The target was a TIGR00725 family protein from Myxococcota, possibly a single domain of it. Its site centred on the C-terminal helix and the neighbouring strand and loops, and the binder was a nanobody.

Target sequence: MTEPPLARRPIVGVMGGAECGPEEAALAEDVGRLLARRHAILLSGGRGGVMEAASRGAAAEGGLVLGLLPGRDATESPPNAHLSVALFTGLGDGRNYVNACASHALIAIAGGWGTLSEIALARKLGKPVVLLRGWVLDAPDLIRASTAEDAVEEALLSIA

Starting nanobody: EVQLVESGGGLVRAGGSLRLSCAASLRTNGFIWRPFGWFRQDPGKEREFVAAIKGAEGITSYPDSVKGRFTISKDNARNAVYLQMNNLKPEDTAVYYCAVAVGLGPDGGLIWYWGQGTQVTVSS

A model of the two together, with the target as the first chain:
């Protein structure tokens, strides 16, 4: 009897600012924890702020945490301390497109223009995006959530 | 909260057609992406899967018992889901429930929220 084919785990991208306040950090940490509990792979840009808080939450629950860093090495792009795997791309802002391509769904937590550009890239690629606190966009195909629990559930249901 | 309102049921002769409608209201404005389905139930039996539609592309699935006769569709602008039932048979008589996925179970299976149902009766 042959082994069954390897099932691919959901990859959920988490987007947000490289710096954030304590409320945004708490939300991001909850998102990370919940994703890990649901056996989803957390993908982010691997830096600070929202990315670091989400990484910390997922790592605390034993989750697989990937970071795609913009620089060529850790000197150019210091990764946060909670990544399972740090991948240095050397693509600068172009790394955001790779994040969107690799994700099955994405959660955007607060953030500024960089996050907005990532939202737009993900939607152009046909990827579902959940907005959790922050940008208010008048688009019917964007999912809005007000809690970490709702955001994670919506992201996973959008992939199912 | 979630609200699902079914309509379009009724009495029809074998070989006929009906179109069921389901108006949906979701808390998170996620209608486009959320899986929807139709189930049916004979008295005293478990609910039987009839059709599902998933994702923005609208990927559909059906059991063999209705494949080729029933079509699920959705209208994202109206937040509505439909079941077109053609070539109806007496064994299609049941209460039909619109359903929307509201969670994932431990094994990754969908947890469904059900509407109140609409009766479909197919007479010979």
């Amino acid at each position: 009897m042959t082994e069954p084919p390897l099932a691919r785990r959901p990859i959920v991208g988490v987007m947000g600012g490289a710096e954030c306040g304590p409320e945004e950090a708490a939300l991001a940490e909850d998102v990370g924890r919940l994703l890990a509990r649901r056996h989803a792979i957390l993908l982010s840009g691997g830096r600070g702020g929202v990315m670091e808080a989400a990484s910390r939450g997922a790592a605390a629950e034993g989750g697989l945490v990937l970071g795609l860093l913009p620089g060529r090495d850790a000197t150019e792009s210091p990764p946060n301390a909670h990544l399972s795997v740090a991948l240095f791309t050397g693509l600068g802002d172009g790394r955001n497109y790779v994040n969107a391509c690799a994700s099955h769904a994405l959660i955007a937590i607060a953030g500024g223009w960089g996050t907005l550009s990532e939202i737009a890239l993900a939607r152009k690629l046909g990827k579902p995006v959940v907005l959790l606190r922050g940008w208010v966009l008048d688009a019917p195909d964007l999912i809005r959530a007000s809690t970490a629990e709702d955001a994670v559930e919506e992201a996973l249901l959008s992939i199912a | 909260e979630v609200q699902l309102v079914e309509s379009g049921g009724g009495l029809v002769r074998a070989g006929g057609s009906l179109r069921l409608s389901c108006a949906a209201s979701l808390r998170t404005n996620g209608f486009i992406w959320r899986p929807f389905g139709w189930f049916r139930q004979d008295p005293g039996k478990e609910r039987e899967f009839v059709a599902a539609i998933k994702g923005a592309e609208g990927i559909t699935s059906y059991p063999d018992s209705v494949k080729g006769r029933f079509t699920i569709s959705k209208d994202n602008a109206r937040n509505a889901v439909y079941l077109q039932m053609n070539n109806l048979k007496p064994e299609d008589t049941a209460v039909y429930y619109c359903a929307v996925a509201v969670g994932l179970g431990p094994d990754g299976g969908l947890i469904w929220y059900w509407g109140q149902g609409t009766q479909v009766t197919v007479s010979s």

Residues are numbered sequentially along each chain, not by an antibody scheme. All structures and effects on binding were computed, so they are presumably reasonable guesses rather than measurements.

The first variant put glutamate in place of the binder's Gly109, a CDR3 residue with no steady target contact. The predicted effect on affinity was beneficial, and the swap was kept. Glu109 made no steady contact either, so the contacts did not explain the gain.

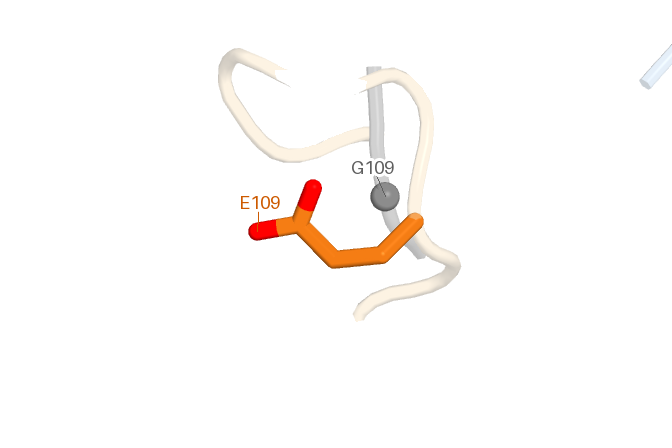
Glutamate in place of Gly109, with no target residue close enough to draw; close-ups show old side chains gray, new ones orange and target residues blue. Throughout, dashed lines are the polar contacts of just the one model drawn; the text goes by what most predictions agree on, which may be fewer bonds.

Next came glutamine in place of Val102, in CDR3, which grazed the target's Glu153 and Leu157. According to the structural model, this left binding essentially unaffected, and it was not adopted. Glutamine grazed the same residues, suggesting a peripheral position, while the binder's Lys54 gained a hydrogen bond to the target's Ala160 backbone.

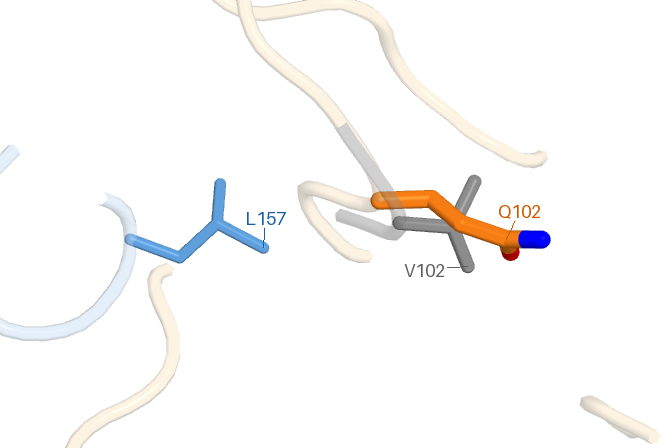
Glutamine in place of Val102, with the target's Leu157.

A CDR1 variant combined aspartate in place of Asn29 with glycine in place of Arg34. Asn29 had rested against the target's Arg144, while Arg34 formed a salt bridge with Glu154 and lay against Leu157. Predicted binding deteriorated sharply, and the pair was dropped. The model could not place this binder reliably. Losing the salt bridge was a plausible cause, though the aspartate may have contributed.

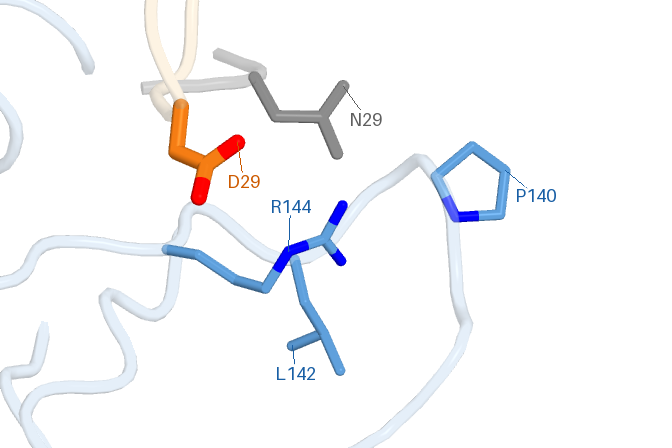
Aspartate in place of Asn29, laid onto the earlier pose, with the target's Pro140, Leu142 and Arg144.

Glutamine in place of Arg34 then altered that partner of the target's Glu154 and Leu157 alone. The outcome was a large predicted loss of binding, so arginine stayed. Gln34 only brushed those residues, and a new hydrogen bond from the binder's Lys54 to the Ala160 backbone did not compensate. The position apparently needed arginine's charge and reach.

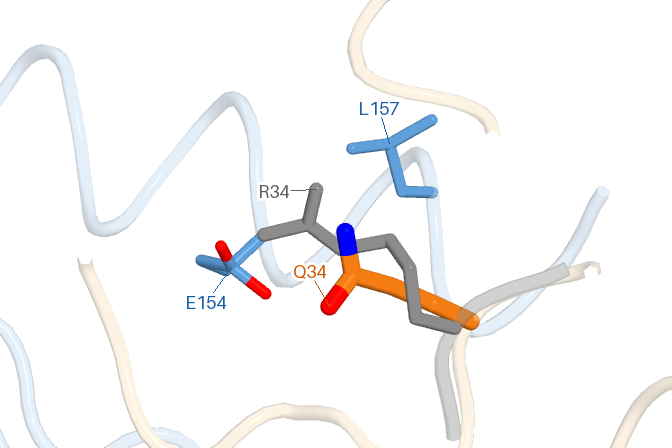
Glutamine in place of Arg34, with the target's Glu154 and Leu157.

Another CDR1 variant had glycine in place of Arg27 and serine in place of Thr28. Arg27 had formed a salt bridge with the target's Asp150, and Thr28 had hydrogen-bonded to Glu154 and the Arg144 backbone. No real effect on affinity was expected, and neither swap was kept. Both new residues lacked steady contacts, suggesting that this salt bridge mattered much less than Arg34's.

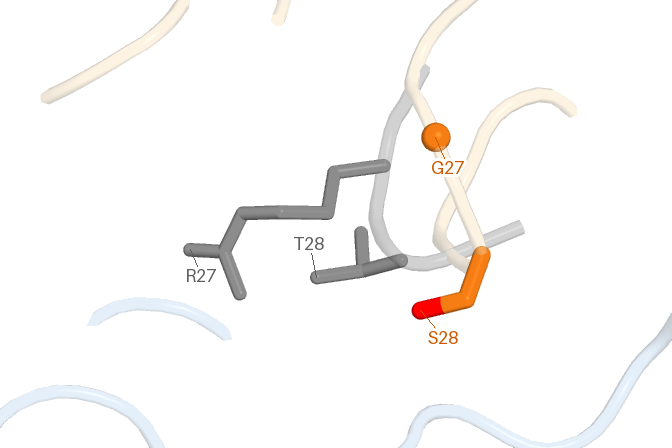
Glycine in place of Arg27 and serine in place of Thr28, with the old binder laid onto the new pose and no target residue close enough to draw.

Tyrosine in place of Trp33 came with tryptophan in place of Arg34. Trp33 had nestled among the target's Arg123, Pro128, Ile143 and Ser158 and hydrogen-bonded to the Asp141 backbone, while Arg34 paired with Glu154. According to the model, binding decreased greatly, and both were discarded. No reliable pose emerged. Removing arginine could have sufficed, so tyrosine's own effect remained unknown.

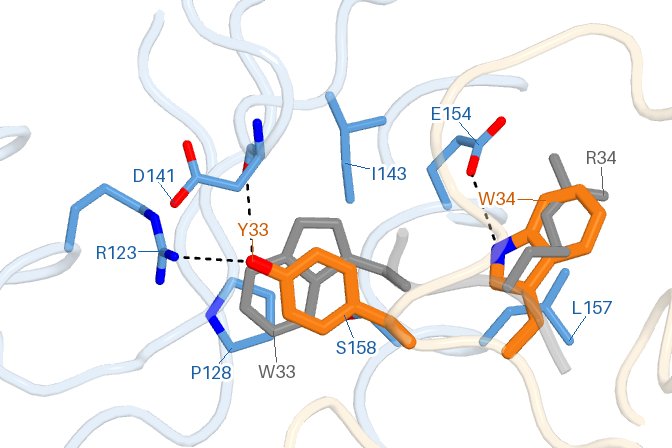
Tyrosine in place of Trp33 and tryptophan in place of Arg34, with target residues including Arg123, Ile143, Glu154 and Leu157.

Serine in place of Thr28 was then paired with isoleucine in place of Trp33, altering the contacts with the target's Arg144 and Glu154 and with the pocket around Ile143. Computed binding deteriorated severely, and the variant was set aside. Its pose was uncertain. Since Ser28 had been tolerated earlier, isoleucine was the likelier cause, lacking tryptophan's broad ring and hydrogen-bond donor.

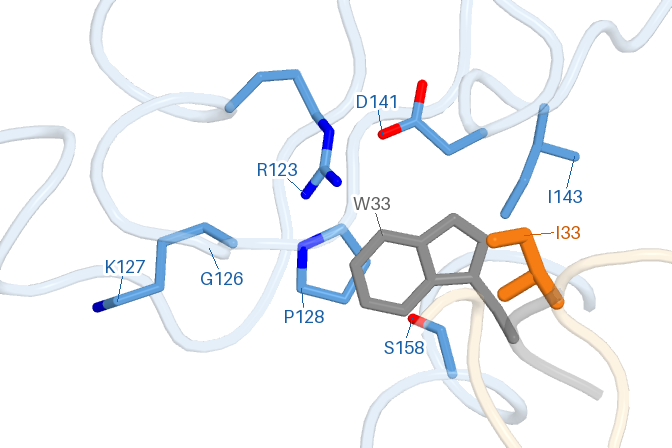
Isoleucine in place of Trp33, with target residues including Arg123, Pro128, Asp141, Ile143 and Ser158.

In CDR3, serine went in place of Gly103, which lightly touched the target's Glu153 and Leu157. The outcome was no real change in predicted binding, and glycine stayed. Ser103 hydrogen-bonded to Glu153, but such a bond may barely repay the cost of displacing water.

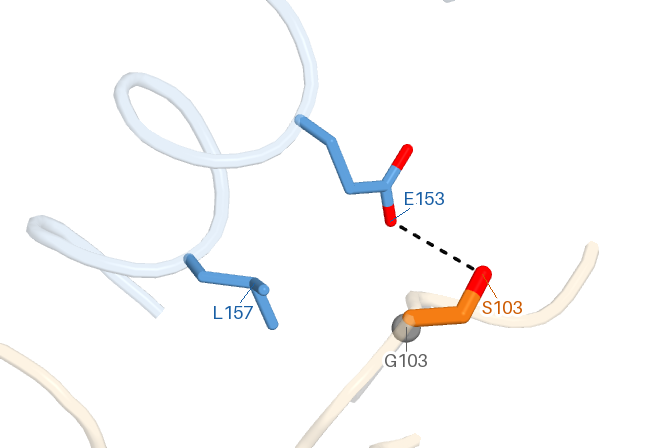
Serine in place of Gly103, with the target's Glu153 and Leu157.

Phenylalanine in place of Ala101 accompanied alanine in place of Gly103. Both original CDR3 residues had skimmed the target's Leu157, and Gly103 also Glu153. The expected effect on affinity was strongly detrimental, and neither was retained. The model found no dependable arrangement. Since position 103 had accepted serine, crowding by the phenylalanine seemed the more probable explanation.

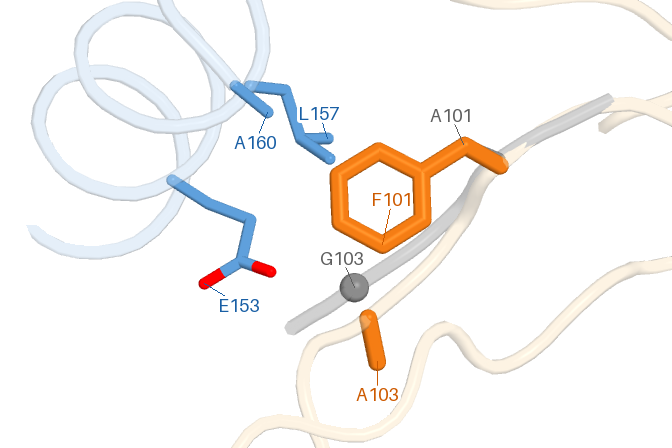
Phenylalanine in place of Ala101 and alanine in place of Gly103, laid onto the earlier pose, with the target's Glu153, Leu157 and Ala160.

The next variant carried serine in place of Gly30, in CDR1, and leucine in place of Asp107, in CDR3. Gly30 had grazed the target's Ile143 and Glu154, while Asp107 had no steady contact. According to the model, binding increased, making this the best design so far. Ser30 settled against Ile143, and Leu107 stayed clear of the target. Closer packing or one less negative charge near an acidic helix may have helped, but the swaps were not tested separately.

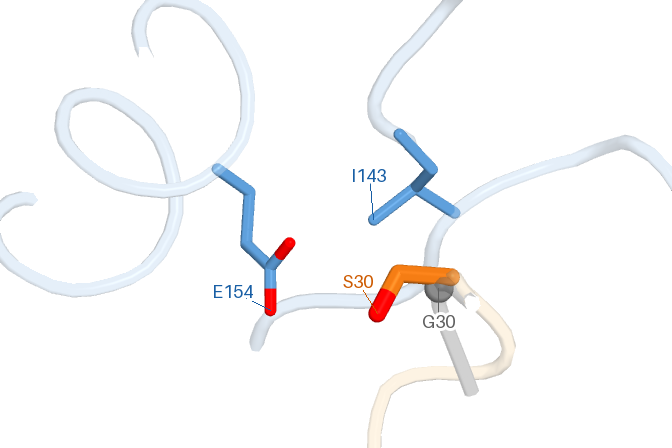
Serine in place of Gly30, with the target's Ile143 and Glu154.

On that design, CDR1 received glycine in place of Asn29 and tyrosine in place of Pro35. Asn29 had lain against the target's Arg144 and hydrogen-bonded to the backbone of Ala139, Pro140 and Leu142, while Pro35 brushed Leu157. Predicted binding remained comparable, and the pair was not kept. Gly29 made a backbone hydrogen bond with Arg144, and Tyr35 touched and hydrogen-bonded to Ala160. The binder's Ser30 and Ile32 reached Pro140, and Trp33 traded Arg123 and Ser158 for packing against Asp141, so gains and losses perhaps cancelled.

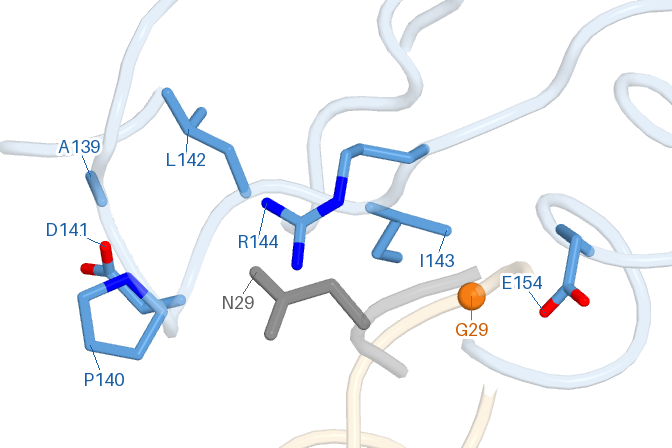
Glycine in place of Asn29, with target residues including Ala139, Pro140, Leu142 and Arg144.

Asparagine in place of Arg27 followed, together with serine in place of Thr28. The originals had engaged the target's Asp150, and its Arg144 and Glu154, respectively. The computed outcome was no real change in binding, and neither was carried forward. Ser28 preserved threonine's hydrogen bonds while Asn27 merely grazed Arg144, again suggesting that the Asp150 salt bridge was dispensable.

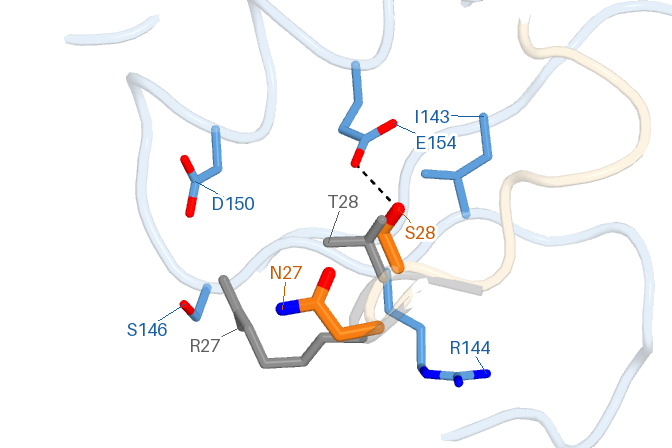
Asparagine in place of Arg27 and serine in place of Thr28, with target residues including Arg144, Asp150 and Glu154.

Leucine was tried in place of Ile32, a CDR1 residue lying against the target's Asp141. No appreciable effect on affinity was expected, and isoleucine stayed. Leucine made the same contact, which probably depended little on side-chain branching.

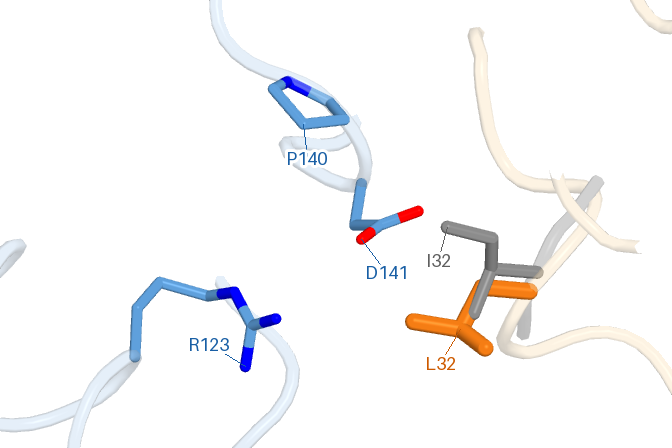
Leucine in place of Ile32, with the target's Arg123, Pro140 and Asp141.

Glycine in place of Asn29 returned, with phenylalanine in place of Leu104, in CDR3. Asn29 had held the target's loop around Pro140, while Leu104 lay against Leu156 and Leu157 and hydrogen-bonded through its backbone to Glu153. According to the model, binding increased, and this became the best design so far. Phe104 lost that hydrogen bond but covered Arg38 and Ala160 as well as both leucines. Gly29 bonded backbone to backbone with Pro140, and the binder's Ser30 and Lys54 gained hydrogen bonds to Glu154 and the Ala160 backbone, respectively. The wider ring plausibly suited this largely nonpolar patch, though its contribution was not isolated.

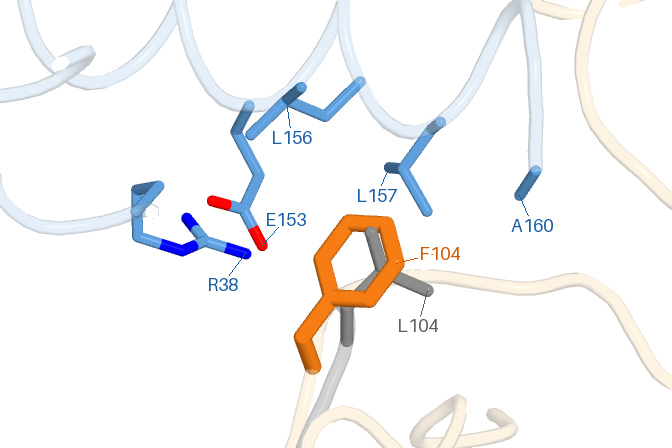
Phenylalanine in place of Leu104, with the target's Arg38, Glu153, Leu156, Leu157 and Ala160.

Leucine in place of Arg27 was combined with aspartate in place of Gly29. These residues had hydrogen-bonded to the target's backbone at Arg144 and Pro140, respectively. Predicted binding deteriorated sharply, and both were rejected. Leu27 had no steady contact, and although Asp29 formed a salt bridge with Arg144, the binder's Ser30 lost its bond to Glu154. Aspartate may have disturbed the loop, but Arg27's newer role could also have mattered.

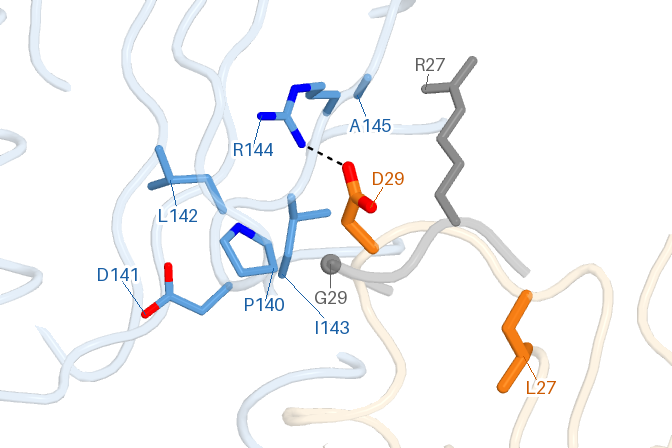
Leucine in place of Arg27 and aspartate in place of Gly29, with target residues including Pro140, Asp141 and Arg144.

The best design overall carried Gly29, Ser30, Phe104, Leu107 and Glu109. It was predicted to bind far better than the starting nanobody, with a confidently modelled interface.

Final nanobody: EVQLVESGGGLVRAGGSLRLSCAASLRTGSFIWRPFGWFRQDPGKEREFVAAIKGAEGITSYPDSVKGRFTISKDNARNAVYLQMNNLKPEDTAVYYCAVAVGFGPLGELIWYWGQGTQVTVSS

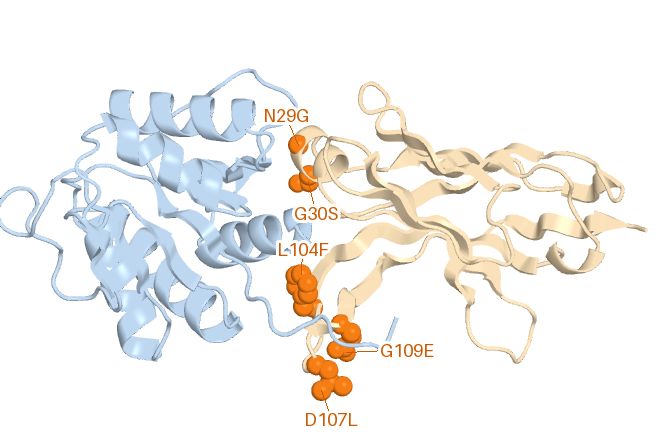
The final complex, with the target pale blue, the binder pale orange and side chains that differ from the start as orange spheres.

Against this target, the predictions favored a CDR1 anchored by tryptophan at 33, in the pocket formed by the target's Arg123, Lys127, Pro128, Ile143 and Ser158, and by arginine at 34, paired with Glu154. Supporting these were glycine at 29 and serine at 30, which hydrogen-bonded to Pro140 and Glu154, and an aliphatic residue at 32. The favored design also laid an aromatic ring at 104 over the target's Leu156 and Leu157, held Ala160 with Lys54, and kept Leu107 and Glu109 outside the interface. Binder positions 27, 28, 35, 102 and 103 tolerated some swaps without predicted gain. The clearest thing to avoid was replacing Arg34, followed, on evidence from paired swaps only, by a smaller residue at 33, bulk at 101 and aspartate at 29.